An arginine juts from a helix at the binding site of the target, the actinomycete NADH-FMN oxidoreductase RutF, a flavin reductase of the DIM6/NTAB family.

Target sequence: MKTEDCAPSHLGVSAENYRHAISRLPTGVTVITTVGPVGCTANAVMSLSLDPPSVLLSLTTASRTLAHIRAHGRFAVNVLPWTDRRLVAQFATGTPAERFADVPWHGVGGVPVLTQASVSVVCAVRETVSLLDHTLIAGTAEWTQVNDTPATVLYGNEQYAVGL

Starting minibinder, 68 residues long: ATLQELAYHIEALSAAIDQYNDEQERLANGEISEDDIEYYIYDNDGVITEEFLEDMAEEVYELAKELL

That arginine, R64, met D55, M56 and E59 of the binder's third helix. The binder's first helix lay along target A67 to A71, its second reached target R19, and the following loop ran past target T60. Every statement about binding here rests on a prediction, with structures and outcomes alike computed rather than measured. Each mutant was made from the best design so far, called the baseline.

In terms of binding the target, D to S at position 36 presumably left the binder on par with the baseline. The second-helix aspartate had formed a salt bridge with target R19, while serine found no lasting partner. That bridge seemed dispensable, but the change was not kept.

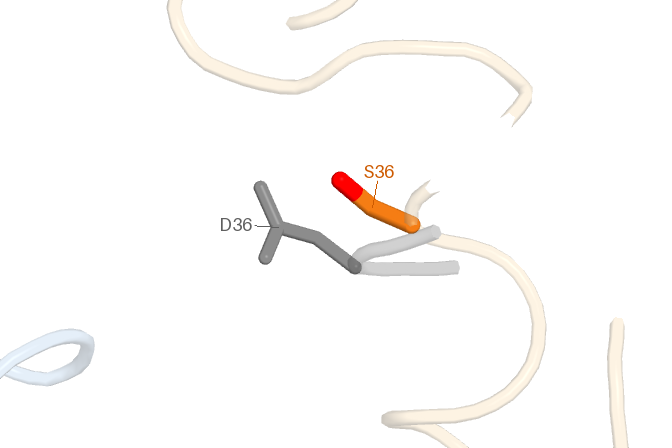
D to S at position 36, with the old side chain gray and the new one orange; target residues, blue in close-ups, are too distant to be drawn here. Only one of the repeated predictions is pictured each time, with dashes for its possible hydrogen bonds; a bond that most other predictions lack is treated as absent in the text.

With D to E at position 35, I to E at position 41 and D to F at position 43, the mutant's predicted affinity increased. Neither glutamate held a target contact. In the loop, position 43 gave up hydrogen bonds to target T60 and H134, and the new ring settled against target V29, T41, N43, V88 and L154. Covering this largely nonpolar patch was the likeliest benefit, though no change was tested alone. All three entered the baseline.

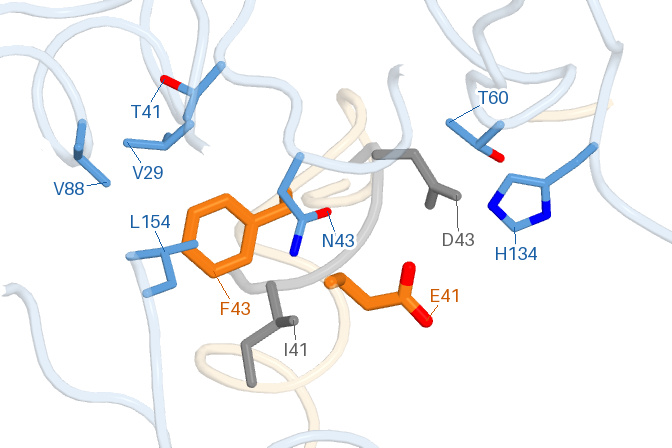
D to F at position 43 and I to E at position 41, with target V29, T41, N43, V88 and L154.

When it came to A to I at position 12, modelled binding got much worse. The first-helix alanine had only grazed target T61, A62, S63 and A67, and the mutant could not be placed reliably. Probably there was too little room for a branched side chain.

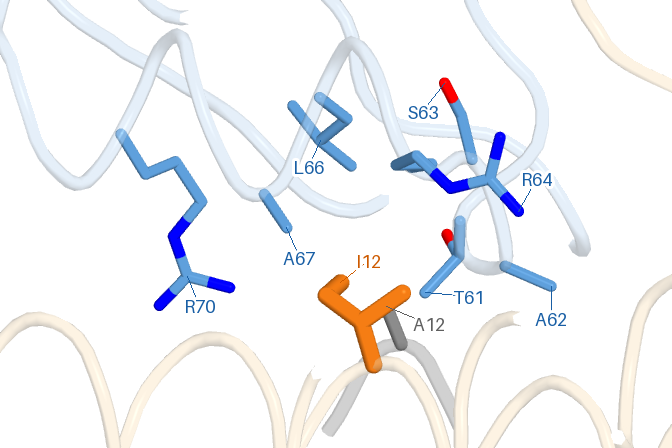
A to I at position 12, with target T61 to R64 and A67.

The affinity predicted for E to L at position 59 trailed the baseline's by a wide margin. Glutamate had made a salt bridge with target R64 and a hydrogen bond to target H68. Leucine's side chain can make neither, which may explain why no trustworthy complex emerged.

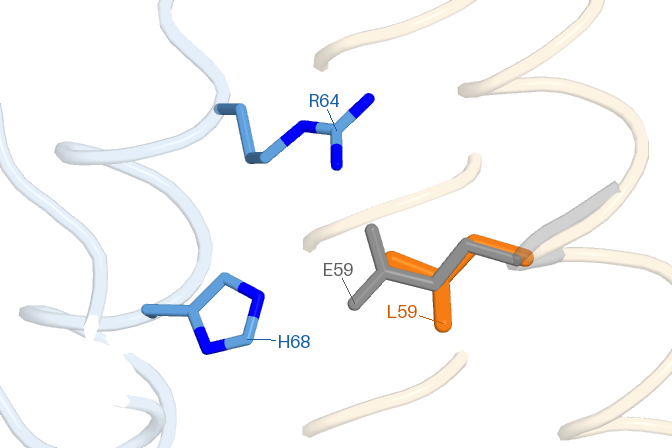
E to L at position 59, laid onto the earlier pose, with target R64 and H68.

Together, E to W at position 11 and F to L at position 43 presumably made the binder far inferior to the baseline. Tryptophan forfeited the salt bridge to target R70 and found no replacement. Leucine still met target T41, N43 and L154 but no longer reached V29 or V88. Either loss could have been responsible.

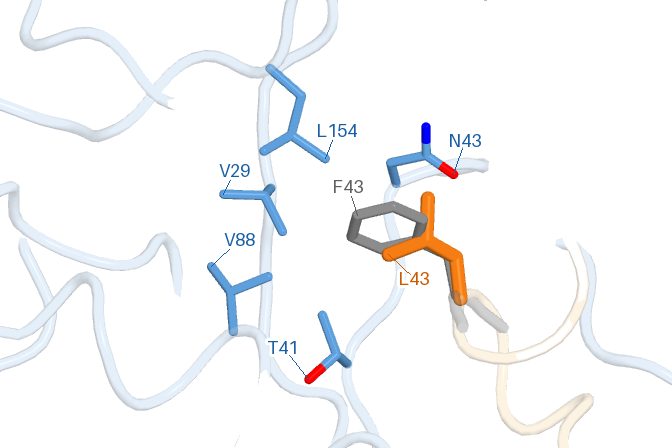
F to L at position 43, with target V29, T41, N43, V88 and L154.

With Y to D at position 8, D to E at position 36 and Y to E at position 40, computed affinity decreased sharply. Position 8 lost target A71, position 36 lost its bridge to target R19, and position 40 moved from R19 to target N157. Binder E11 also parted from target R70. Both helices thus shed contacts, despite the added acids near target arginines.

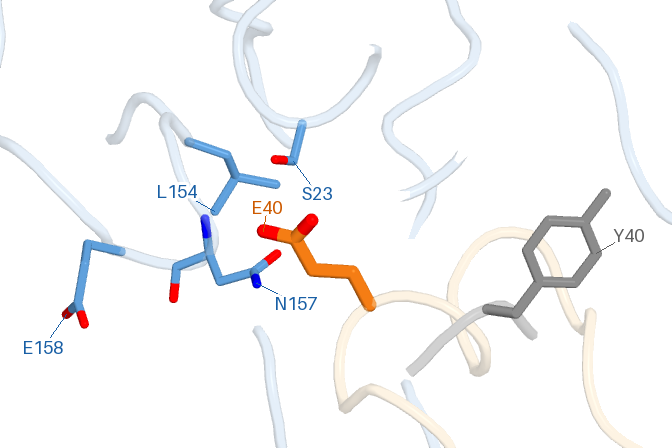
Y to E at position 40, the old binder laid onto the new pose, with target S23, L154, N157 and E158.

As for A to L at position 15 with D to S at position 36, predicted binding got much worse. Leucine lay against target T61 and A62, as alanine had, while serine lost the bridge to target R19. Since that serine had been tolerated in the starting design, suspicion fell on leucine's bulk, although the contacts showed no clear cause.

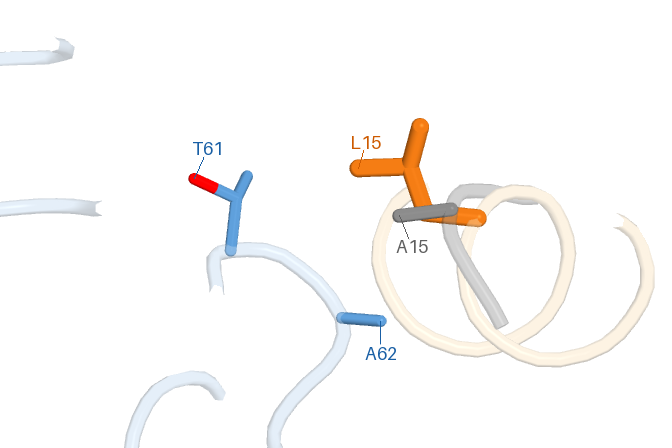
A to L at position 15, with target T61 and A62.

The affinity expected from Y to D at position 8 alone fell short of the baseline's. Tyrosine had covered target R70 and A71, whereas aspartate reached only R70, and the bridge from binder E11 to R70 again disappeared. The ring may have supported that neighbouring pair. The milder loss here suggested that the changes at positions 36 and 40 had, between them, added to the earlier damage.

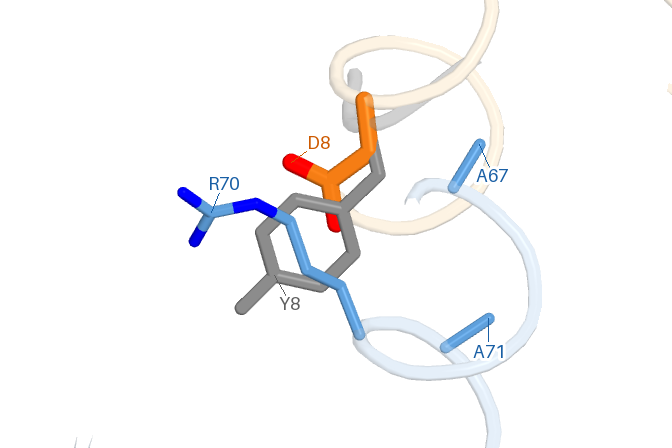
Y to D at position 8, with target A67, R70 and A71.

In terms of binding, A to G at position 15 was predicted to make the binder far inferior to the baseline. Alanine had rested on target T61 and A62, but glycine merely brushed A62. Removing a methyl group both reduces packing and makes a helix less stable, and either effect could have mattered.

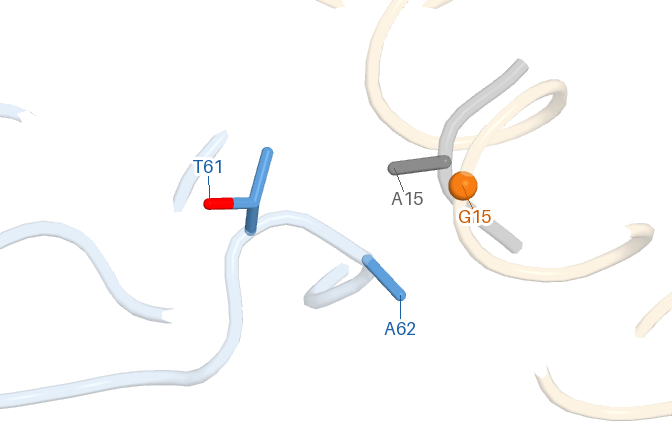
A to G at position 15, with target T61 and A62.

For the mutant with Y to Q at position 39 and N to Y at position 44, modelled affinity decreased. Glutamine hydrogen-bonded to target R19 but lost target N157. Binder N44 had paired its backbone with target T41 and T60 and hydrogen-bonded to target N43 and A44, whereas tyrosine only leaned on T41. Losing that polar network plausibly contributed.

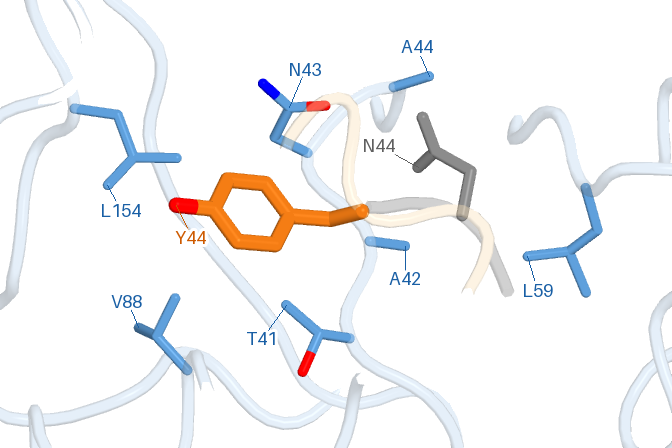
N to Y at position 44, with target T41 to A44 and L59.

When it came to F to M at position 52, predicted binding got better. The third-helix phenylalanine had lain against target R64. Methionine instead reached T93 and G94 in a target loop, and neighbouring binder E51 gained contact with target T95. A flexible, unbranched chain apparently suited this space better than a rigid ring. This mutant became the baseline.

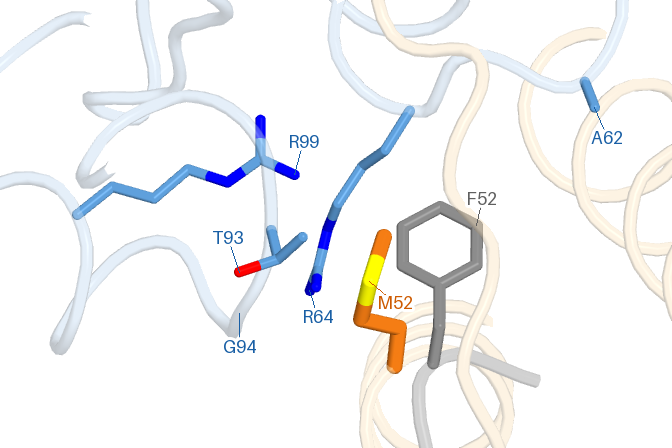
F to M at position 52, with target R64, T93 and G94.

The computed affinity conferred by H to M at position 9 and E to R at position 41 exceeded the baseline's. Position 9 traded target A67 and H68 for R64, whose long aliphatic stem can accommodate methionine, while binder R41 only skimmed target D133. Binder E5 also gained target H72, and binder Y8 gained target A67, suggesting a better seated first helix. The credit could not be divided, and both changes were carried forward.

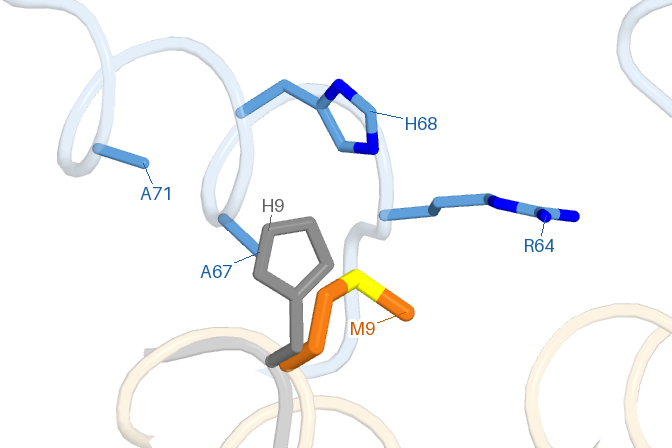
H to M at position 9, with target R64, A67, H68 and A71.

Combining A to E at position 15, E to R at position 31 and N to F at position 44 presumably left binding far inferior to the baseline's. Phenylalanine kept the backbone pairing with target T60 but lost the hydrogen bonds to target T41, N43 and A44. Glutamate brought a charge against target T61 and A62, and position 31 stayed out of contact. The changes at 15 and 44 were both plausible culprits.

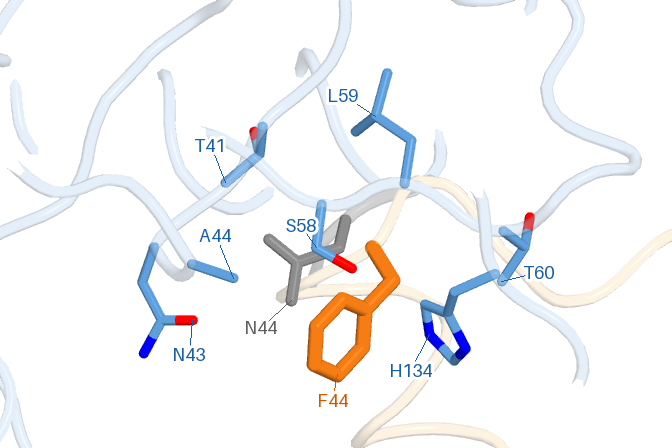
N to F at position 44, with target A44, S58, L59, T60 and H134.

With M to H at position 9, F to D at position 43 and D to E at position 55, predicted affinity decreased greatly. Glutamate preserved the bridge to target R64. The other changes restored starting residues: histidine returned to target A67 and H68, and aspartate left the nonpolar patch for a backbone bond with target T60. These reversals probably undid earlier gains.

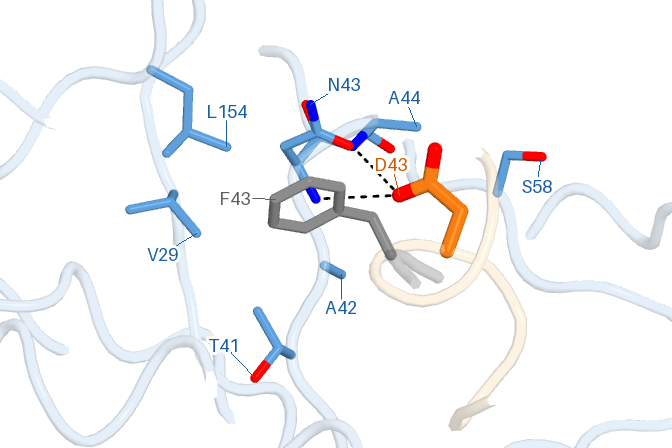
F to D at position 43, with target V29, T41, N43 and L154.

As for E to W at position 11, N to I at position 44 and E to Y at position 59, modelled binding got much worse. The old residues had made polar contacts with target R70, N43 and R64, respectively, among others. With no dependable placement for the mutant, its new contacts could not be read.

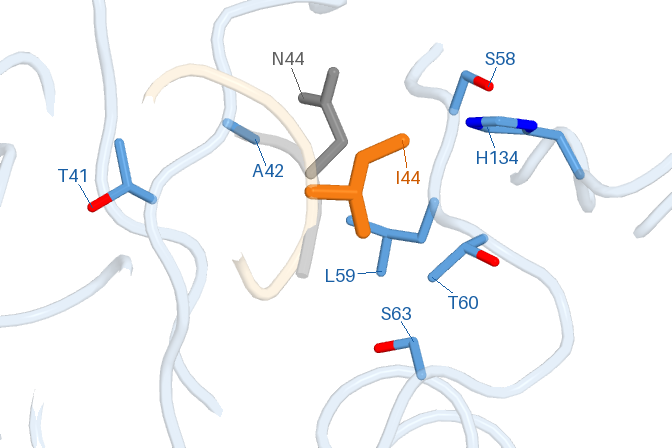
N to I at position 44, with target T41, A42, L59 and T60.

The affinity expected from A to L at position 15, A to P at position 16 and Y to F at position 42 lagged far behind the baseline's. Both alanines had sat by target A62, and the tyrosine against target V88, A89 and A92. The mutant's position on the target was uncertain. Proline may have disrupted the first helix, but leucine's bulk or the missing hydroxyl could also have counted.

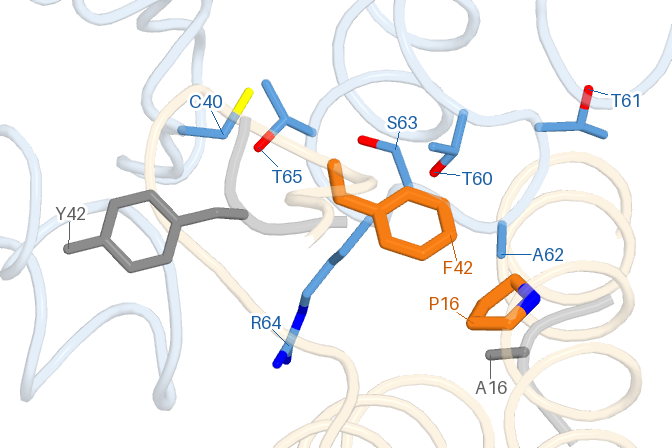
Y to F at position 42 and A to P at position 16, laid onto the earlier pose, with target C40 and T60 to T65.

In terms of binding, A to L at position 12 with Q to L at position 19 presumably made the binder far inferior to the baseline. Position 19 still hardly met target A62. Binder L12 pressed on target A62, S63, R64 and A67, while binder E5 and M9 lost their packing. As suspected with isoleucine, a larger residue may have wedged the helix away.

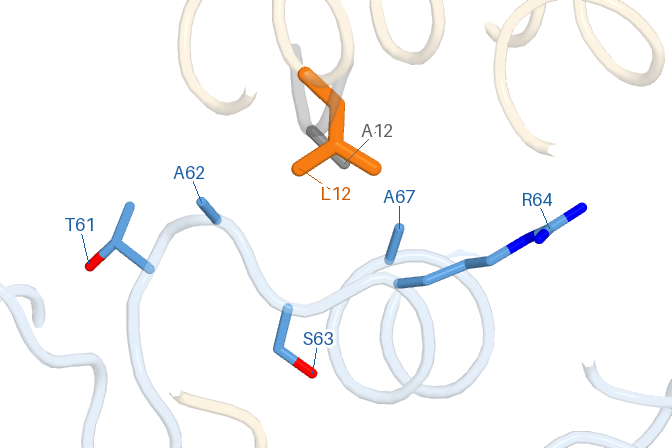
A to L at position 12, with target T61 to R64 and A67.

With M to Y at position 52, the mutant's computed affinity decreased. Tyrosine hydrogen-bonded to the backbone of target R64 but abandoned target T93 and G94, and binder E51 lost target T95. Like phenylalanine, this ring seemed less able than methionine to engage that loop.

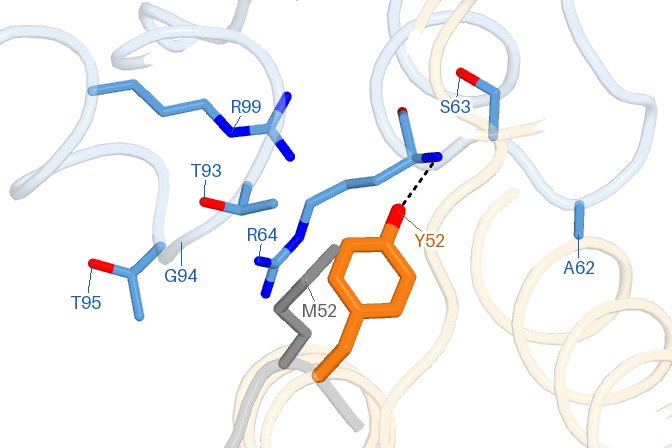
M to Y at position 52, with target R64, T93, G94 and T95.

When it came to R to N at position 41 and E to K at position 51, predicted binding stayed where it was. Asparagine dropped a faint contact with target D133. Lysine turned a like-charge encounter with target E98 into a salt bridge but lost the packing on target T95. The effects may have cancelled or simply been small, and neither change was kept.

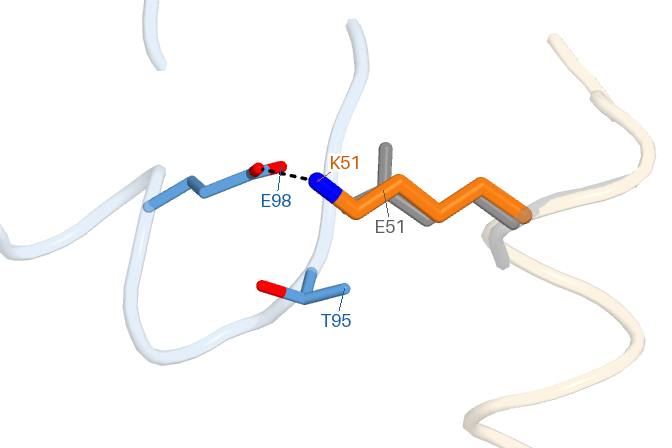
E to K at position 51, with target T95 and E98.

The best design overall, predicted to bind far better than the start, carried H to M at position 9, D to E at position 35, I to R at position 41, D to F at position 43 and F to M at position 52.

Final sequence: ATLQELAYMIEALSAAIDQYNDEQERLANGEISEEDIEYYRYFNDGVITEEMLEDMAEEVYELAKELL

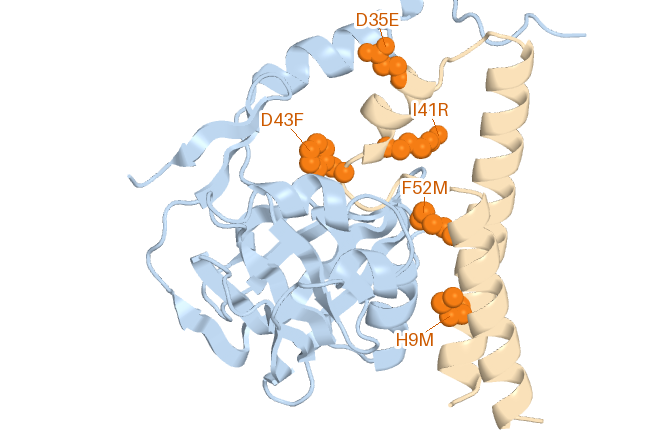
The whole final complex, with the target pale blue, the binder pale orange and the side chains that differ from the start as orange spheres.

For this target, the predictions favored a binder loop combining nonpolar packing with hydrogen bonds: an aromatic F43 on target V29, V88 and L154, a small polar N44 against the target backbone, and an acidic D45, never varied, by target S63, T65 and R99. They favored flexible methionine at binder position 52, and probably at 9, with acids at 55 and 59 facing target R64. Along the first helix, they preferred tyrosine at 8 and glutamate at 11 beside target R70, and alanine at the close-fitting positions 12 and 15. Binder positions 36, 41 and 51 appeared more forgiving. The predictions argued against bulk at 12, glycine or probably anything large at 15, rings at 52, and hydrophobic replacements for the polar contacts at 59 and, less certainly, 44.